Tuning an antibody against CutA

The target is the divalent-cation tolerance protein CutA from Chlamydiota: MSHKWPICVNKKGFVQIYWTCGSIGEAREIACYLVENHLVACANIIPNVESVYLWKEKLESGAEVKVIFKTREEKFEAVKETILQRCSYDVPEILQVPITDGHQPYLDWVASQMPKP

The starting antibody Fv, numbered sequentially along each chain, with its residues marked VH or VL below: VH: DVQLQESGPSLVKPSQTLSLTCSVTGDSVTRGLSSWIRKFPGNRLEYMGFVKSNGKAYYNPSLKSRISITRDTSKNQYYLDLNSVTTEDTATYYCANPDLEYWGQGTLVTVSA VL: DIVLTQSPATLSVTPGNSVSLSCRASQSVSILLHWYQQKSHESPRLLIKYASILESGIPSRFSGSGSGTDFTLSINSVETEDFGMYFCQQSYKRTGTFGGGTKLEIK

The two are predicted to dock like this:
């Protein structure tokens, strides 16, 4: 009998979206836009993130801004495409992280910010 | 609050360059996407291209060799240049910012000899 | 290119009745589908963004639904001011494309 991983269906349907950009102004502008259009419930903006990486085999570091959104899973593509159209980076960090559990009143609030049509 | 106004010639001869200006008031031209759209006779709309807040432009592939979209932030304006026009470029030209949320009134440009 | 097919091409309606306008995409555009109204001698006006979000200042008789490839604009109890052209537009791929439009006219 073959073993299969259970299909992990996110029955709550909530995700965090991680986005990194180069300036606080861009972070604020795009975050406000996404919240106002009900594509995300909220954004946490973390200024002054120090990023360390290799670029063309050279160790580099720089200051960036990280933004964390909370939203429904079905909104991810729209959020991603909106950021890609507006952001300055050609290949920005945009990652989806499923929320597997949480404080239910908080999750209820997230759902309330993006009512179903 | 945001207002956009297209300006430029209403008549252009074939093979010339069509040059239009969009003047933006009530917001910065660098907020969001600054776009050019045209409407052909027969009600077909074509998204021509846009310039992002960082100044990088993206063009409809069907126009890429002929189109240029630039801006002047000090005048709060952005521009369309369409090279080597033909009668098929006769259309009403609109600017829109941010993204496609607010549109100008449109300007009819006729390409004829 | 993503082709947006709108149907019907023309829709005749008596004021007070409700209507639905269809937009079908040749491939999935997620919820990145927007609806515009254009009346004679006017510029297009954004009605619905991201498939279902009503733009500020647009009457609540307008609503949108759908995701992926099939989208609907609904007008509950059409008013005389609603007659004109309606366009869908996708923003999934740059620089986006518009549908061919539906003309809503008085019966």
């Amino acid at each position: 009998m073959s073993h299969k991983w259970p299909i992990c269906v996110n029955k709550k349907g909530f995700v965090q979206i991680y986005w990194t950009c180069g300036s606080i102004g861009e972070a604020r502008e795009i975050a406000c836009y996404l919240v106002e259009n009900h594509l995300v419930a909220c954004a946490n903006i973390i200024p002054n993130v120090e990023s360390v990486y290799l670029w063309k085999e050279k160790l580099e570091s720089g200051a960036e801004v990280k933004v964390i959104f909370k939203t429904r899973e079905e909104k991810f593509e729209a959020v991603k495409e909106t950021i890609l159209q507006r952001c300055s980076y050609d290949v920005p960090e945009i990652l989806q992280v499923p929320i597997t559990d949480g404080h239910q009143p908080y999750l209820d609030w997230v759902a309330s910010q993006m009512p179903k049509p | 609050d945001v207002q956009l106004q297209e300006s430029g010639p209403s008549l252009v001869k074939p093979s010339q360059t069509l040059s239009l200006t969009c003047s933006v008031t009530g917001d910065s031209v660098t907020r969001g996407l600054s776009s050019w759209i045209r409407k052909f006779p027969g009600n077909r709309l074509e998204y021509m291209g846009f310039v992002k807040s960082n100044g990088k432009a993206y063009y409809n592939p069907s126009l890429k060799s002929r189109i240029s979209i630039t801006r002047d932030t000090s005048k709060n304006q952005y521009y369309l240049d369409l090279n080597s026009v033909t009668t098929e470029d006769t259309a009403t030209y609109y600017c829109a910012n941010p993204d496609l949320e607010y549109w100008g009134q449109g300007t009819l440009v006729t390409v004829s000899a | 290119d993503i082709v947006l097919t709108q149907s019907p091409a023309t829709l005749s309606v008596t004021p007070g009745n409700s209507v639905s306008l269809s937009c079908r995409a040749s491939q999935s555009v997620s919820i990145l589908l927007h609806w515009y109204q254009q009346k004679s001698h006017e510029s297009p006006r954004l009605l619905i963004k991201y498939a279902s979000i009503l733009e500020s200042g647009i009457p609540s008789r307008f609503s949108g639904s759908g995701s992926g490839t099939d989208f609907t604009l609904s007008i509950n109890s059409v008013e005389t001011e609603d007659f004109g052209m309606y366009f869908c537009q996708q923003s999934y791929k740059r620089t986006g494309t518009f549908g061919g439009g539906t003309k809503l006219e008085i019966k």

Nothing here is measured; every structure and every effect on binding is a model's prediction.

Trial 1. Problem: Three swaps come together: VH L33F, VH K52F and VL I53L. VH L33 rests on the target's Q85, VH K52 hydrogen-bonds to the L84 and C87 backbone, and VL I53 touches H38. True or false: predicted binding weakens. Solution: True, so the starting design remains the current lead. Both phenylalanines lean on R86, and VL L53 touches N37 and H38. Losing the lysine's hydrogen bonds may hurt, but no swap can be blamed individually.

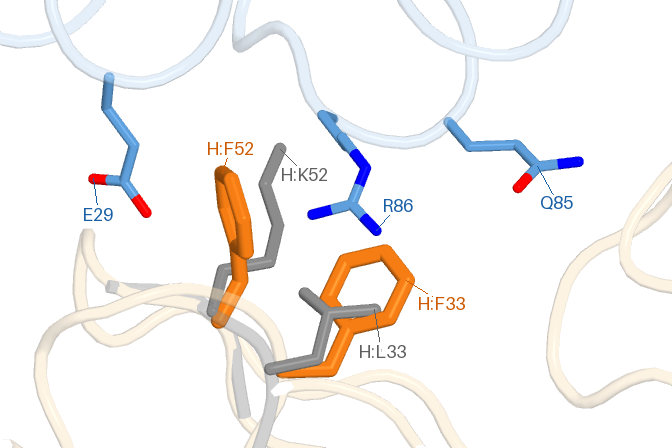
VH K52F and L33F near E29, Q85 and R86, with the old binder overlaid on the new pose (old side chains gray, new orange, target residues blue). These views use one predicted model apiece and draw its polar contacts as dashes; the discussion ignores those that don't recur across predictions.

Trial 2. Problem: VL S91, in CDR-L3, hydrogen-bonds through its backbone to the target's Q85. Would S91F be expected to loosen the grip? Solution: No, the predicted grip tightens, and this becomes the current lead. The backbone bond survives and the ring now lies against Q85, probably covering helix surface that serine leaves open.

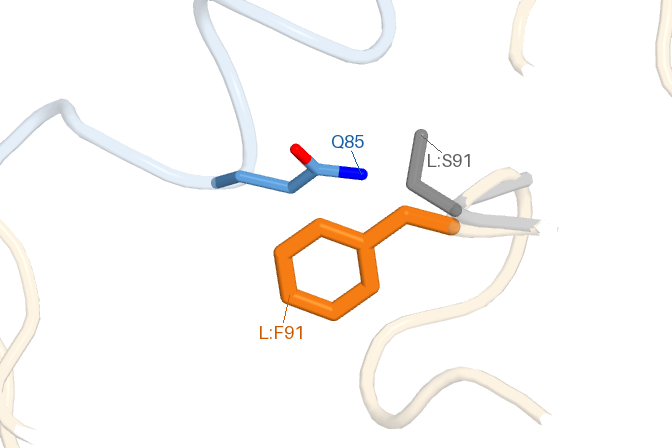
VL S91F beside the target's Q85.

Trial 3. Problem: VL Y92, in CDR-L3, hydrogen-bonds to the target's E77 and rests on E81. Is Y92H predicted to strengthen or weaken binding? Solution: Neither, so the swap is set aside. Histidine keeps both contacts, suggesting that either polar ring suits this acidic patch.

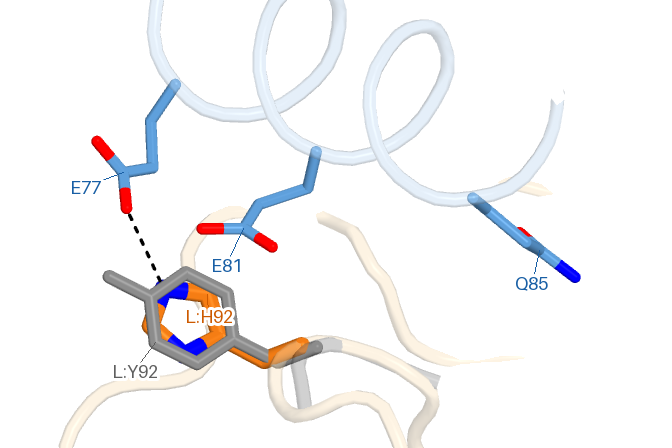
VL Y92H with the target's E77, E81 and Q85.

Trial 4. Problem: VL S30, in CDR-L1, only grazes the target's E74, E77 and A78. True or false: S30Y binds less tightly in the model. Solution: False; predicted binding is roughly equal, and serine stays. Tyrosine settles against E77, a contact perhaps too peripheral to matter.

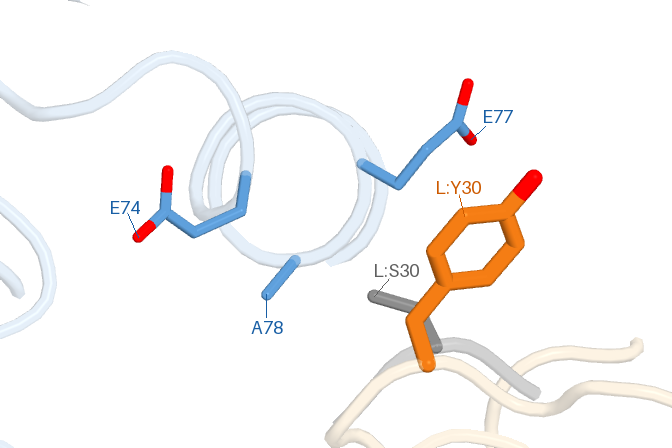
VL S30Y near the target's E74, E77 and A78.

Trial 5. Problem: VH K52N, VH S53H and VL L32R are combined. VH K52 bonds to the target's L84 and C87 backbone, VH S53 brushes R86, and VL L32 sits on A78 and E81. Would the modelled grip loosen? Solution: Yes, drastically, and all three are dropped. The model cannot place this antibody reliably, so no contacts explain the loss. Arginine might crowd the helix near A78, but that is a guess.

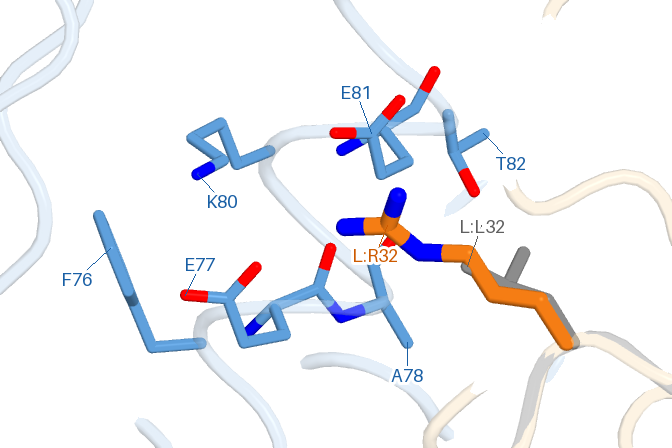
VL L32R overlaid on the current lead's pose, near the target's E77, A78, E81 and T82.

Trial 6. Problem: VL I53, in CDR-L2, leans on the target's H38. Does I53Q strengthen or weaken predicted binding? Solution: It stays about the same, and isoleucine remains. Glutamine bonds to the N37 backbone, while VL Y50 loses its hydrogen bond to T82. The gain and losses may cancel.

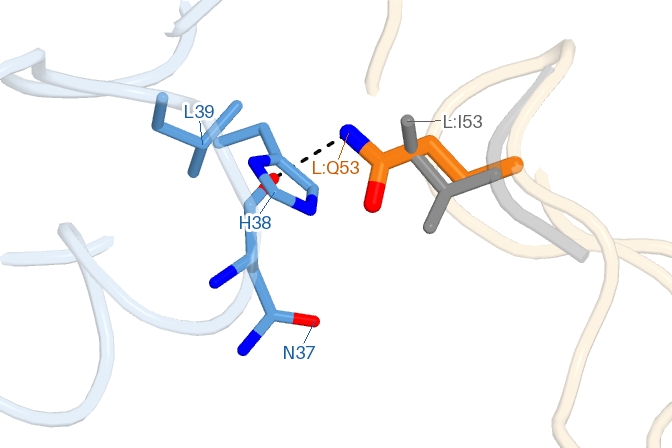
VL I53Q with the target's N37, H38 and L39.

Trial 7. Problem: VH N54, in CDR-H2, touches the target's S88 and hydrogen-bonds to its backbone. True or false: N54D lowers predicted affinity. Solution: False; it is about level, and the current lead stands. Aspartate still touches S88 but gives up the bond, and VH K52 loses its bond to L84. A new link from the VH G32 backbone to E29 may compensate.

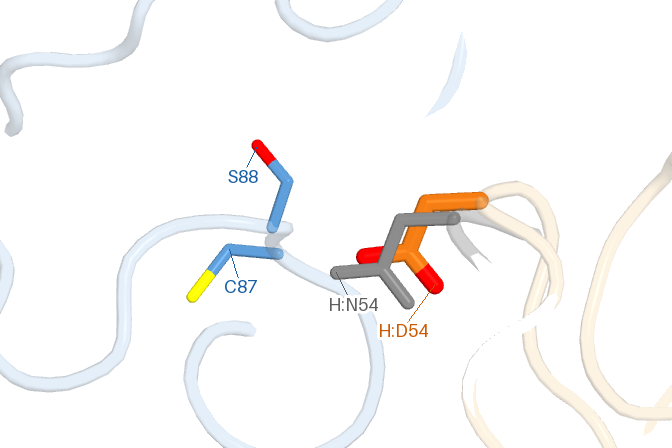
VH N54D beside the target's C87 and S88.

Trial 8. Problem: VL L32, in CDR-L1, lies against the target's A78 and E81. Would L32M cost grip in the model? Solution: No, the predicted grip is much the same, and leucine stays. Methionine covers the same residues, as might be expected of a similarly sized hydrophobic side chain.

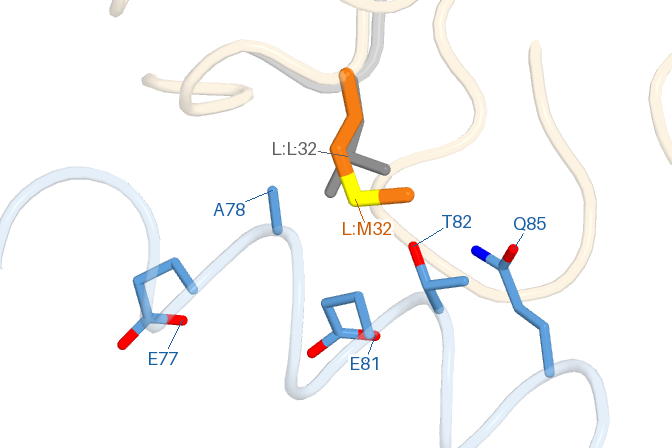
VL L32M facing the target's A78, E81 and neighboring residues.

Trial 9. Problem: VH P98, in CDR-H3, hardly reaches the target's R86. Is P98R predicted to strengthen or weaken binding? Solution: Neither, and it is not kept. Arginine finds no lasting partner on the target, so its charge apparently goes unused.

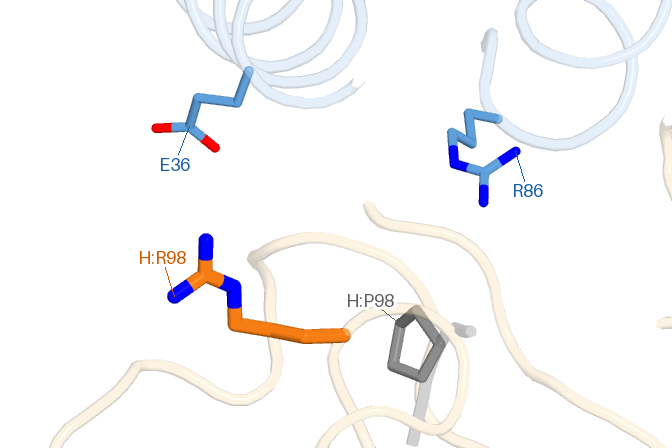
VH P98R with the target's E36 and R86.

Trial 10. Problem: VL K93, in CDR-L3, has no consistent contact with the target. True or false: K93G is predicted to bind less tightly. Solution: False; modelled binding tightens, and this is now the current lead. The glycine backbone hydrogen-bonds to the target's E81 and Q85. With no side chain and more freedom to bend, glycine probably lets the loop fit closer to the helix.

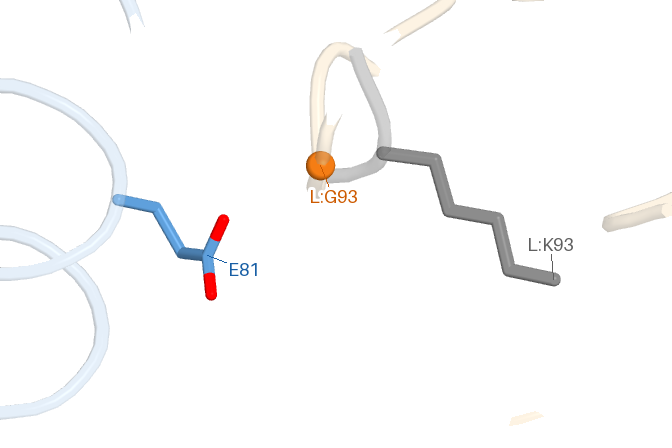
VL K93G near the target's E81.

Trial 11. Problem: VL G93 now holds the target's E81 and Q85 through its backbone. Would G93E loosen the predicted grip? Solution: Yes, so glycine stays. The backbone bonds vanish, and glutamate merely skims Q85. Repulsion from E81 may contribute, but lysine also lacks these bonds, which suggests that having a side chain is itself the obstacle.

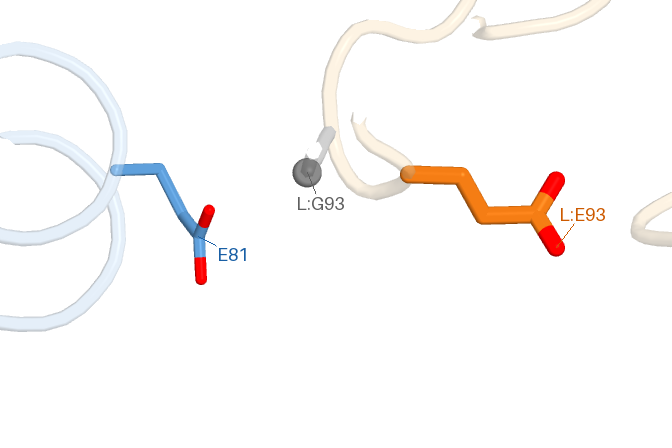
VL G93E near the target's E81.

Trial 12. Problem: VH F50, in CDR-H2, makes only glancing contact with the target's Q85. Does F50M strengthen or weaken computed binding? Solution: Neither, and phenylalanine remains. Methionine makes no stable target contact, so little seems to be traded here. VH D99 also loses a hydrogen bond to Y33, at no evident cost.

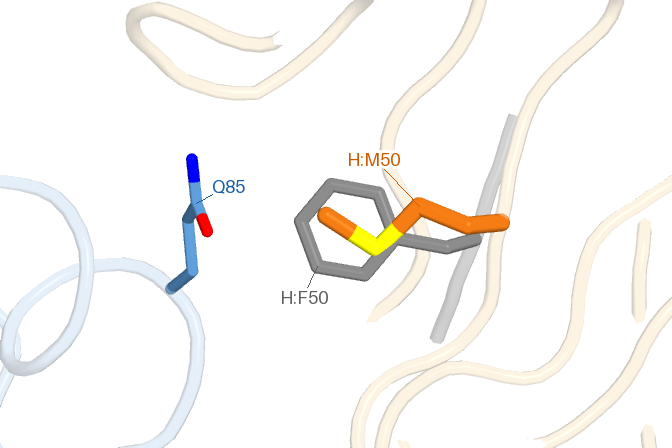
VH F50M near the target's Q85.

Trial 13. Problem: VH L33, in CDR-H1, rests against the target's R86 in the current lead. True or false: L33R weakens predicted binding. Solution: True, and the swap is dropped. Arginine engages Q85 instead, even hydrogen-bonding to it. That apparently does not repay losing the R86 contact and bringing like charges close together.

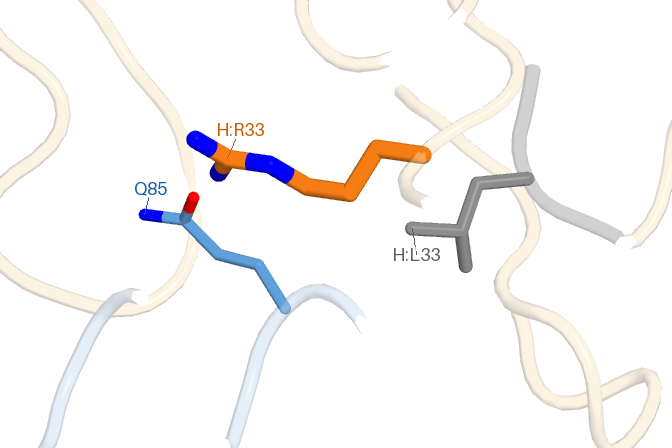
VH L33R near the target's Q85, with the old binder overlaid on the new pose.

Trial 14. Problem: VL F91 covers the target's Q85 and bonds to it through the backbone. Would reverting it with F91S reduce the modelled grip? Solution: Yes, the predicted grip loosens, so phenylalanine stays. Serine scarcely meets Q85, and the backbone bond is gone too. This supports the inference from trial 2 that the ring helps seat the loop.

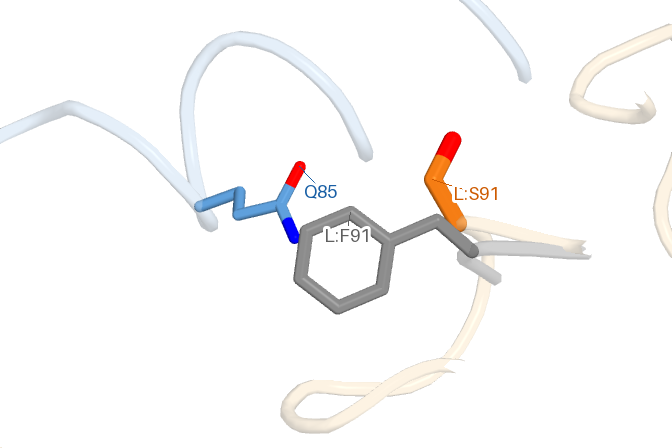
VL F91S beside the target's Q85.

Trial 15. Problem: VH D99E, VL K49H and VL F91V arrive together. VH D99 forms a salt bridge with the target's R86 and bonds to Y33, framework residue VL K49 bonds to N37, and VL F91 covers Q85. Is binding predicted to strengthen or weaken? Solution: To weaken sharply, and none is kept. No trustworthy binding arrangement emerges. Disturbing several anchors at once may be too much, but their effects cannot be separated.

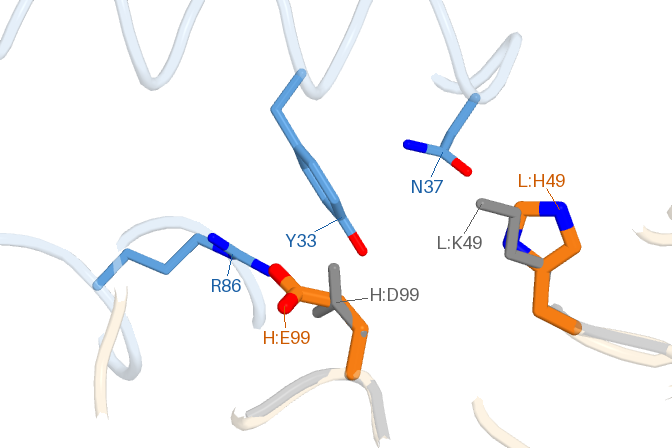
VH D99E and VL K49H overlaid on the current lead's pose, with the target's Y33, N37 and R86.

Trial 16. Problem: VH K52, in CDR-H2, hydrogen-bonds to the target's L84 and C87 backbone. True or false: K52N alone binds less tightly in the model. Solution: False; it is predicted to bind more tightly and becomes the current lead. Asparagine bonds to the backbone of Q85, R86 and C87 and nestles against R86, while VH S53 gains a bond to E29. A short amide that both donates and accepts hydrogen bonds seems to suit this helix end. The loss in trial 5 therefore probably involves the other swaps, although that trial uses an earlier lead.

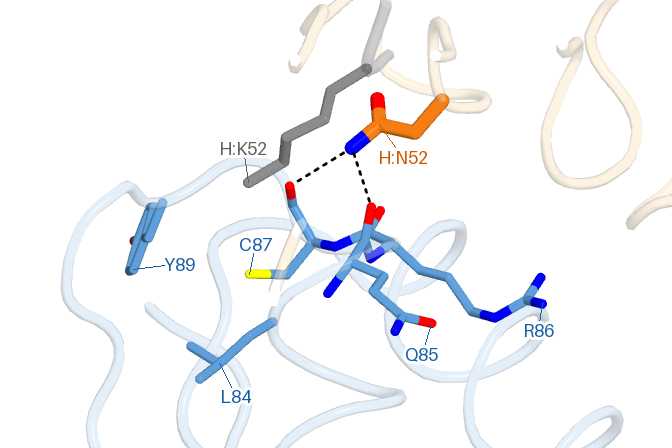
VH K52N with the target's L84, Q85, R86, C87 and Y89.

Trial 17. Problem: VH D99, in CDR-H3, forms a salt bridge with the target's R86. Would D99Y be expected to lose grip? Solution: Yes, the predicted grip loosens, and aspartate stays. Tyrosine lies against the target's Y33, but that likely cannot replace the charge pairing.

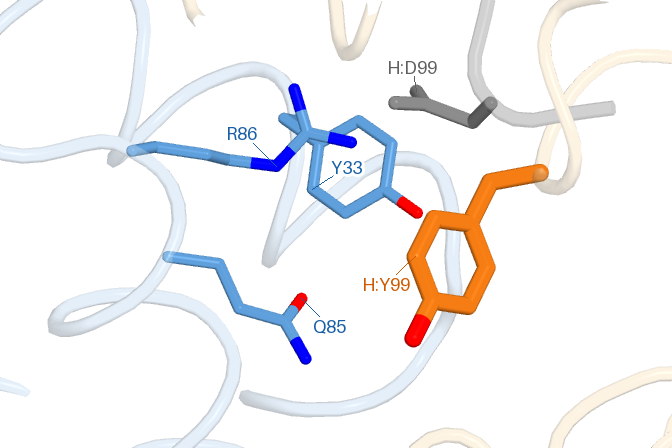
VH D99Y with the target's Y33, Q85 and R86, and the old binder overlaid on the new pose.

Trial 18. Problem: VH F50Y, VL I53L and VL Y92H are combined. VH F50 now rests on the target's Q85, VL I53 touches H38, and VL Y92 contacts E77 and E81. Is the set predicted to strengthen or weaken binding? Solution: To strengthen it, and all three are kept. The tyrosine hydrogen-bonds to the Q85 backbone, the leucine reaches N37 as well as H38, and the histidine adds packing against E77. Any of these could help. Y92H alone is neutral on an earlier lead, and neither other swap is tried singly, so the credit belongs to the set.

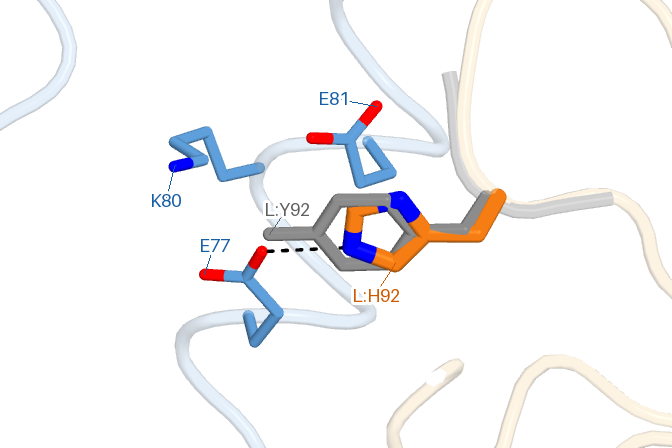
VL Y92H with the target's E77, K80 and E81.

The best design overall carries VH F50Y and K52N with VL I53L, S91F, Y92H and K93G. It is predicted to bind far better than the start, with a confidently modelled interface: VH: DVQLQESGPSLVKPSQTLSLTCSVTGDSVTRGLSSWIRKFPGNRLEYMGYVNSNGKAYYNPSLKSRISITRDTSKNQYYLDLNSVTTEDTATYYCANPDLEYWGQGTLVTVSA VL: DIVLTQSPATLSVTPGNSVSLSCRASQSVSILLHWYQQKSHESPRLLIKYASLLESGIPSRFSGSGSGTDFTLSINSVETEDFGMYFCQQFHGRTGTFGGGTKLEIK

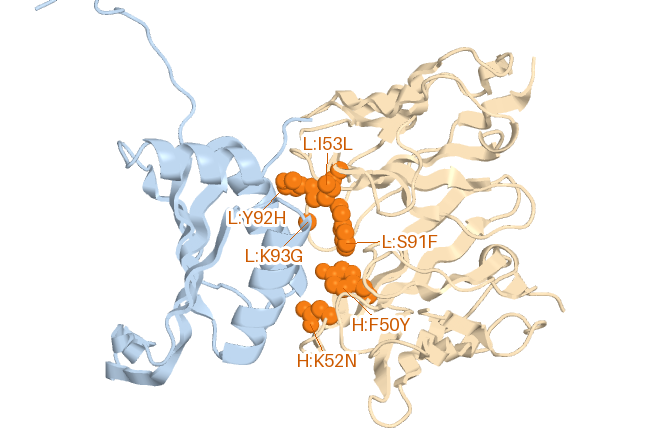
The final complex, with the target pale blue, the binder pale orange and side chains that differ from the start as orange spheres.

So what does CutA want? The predictions favor a binder that closely follows the target's helix from E77 to R86 and the loop after it. Around Q85, they favor an aromatic ring at VL 91 and glycine at VL 93, whose backbone also reaches E81. Around R86, they favor aspartate at VH 99 for the salt bridge, leucine at VH 33 for packing, and asparagine at VH 52 to bond with the target's backbone. Tyrosine at VH 50 fits here too, though its evidence comes only from a combination.

The modelled interface also rests on a hydrophobic side chain at VL 32 over A78 and a polar ring at VL 92 by E77. VL K49 bonds to N37, VL Y50 to Y33, and VH K56 pairs with D90.

The predictions argue against shrinking VL 91 to serine, putting a charged side chain at VL 93 or arginine at VH 33, and trading away the salt bridge to R86. Larger side chains at VL 30 and VH 98 bring no predicted gain.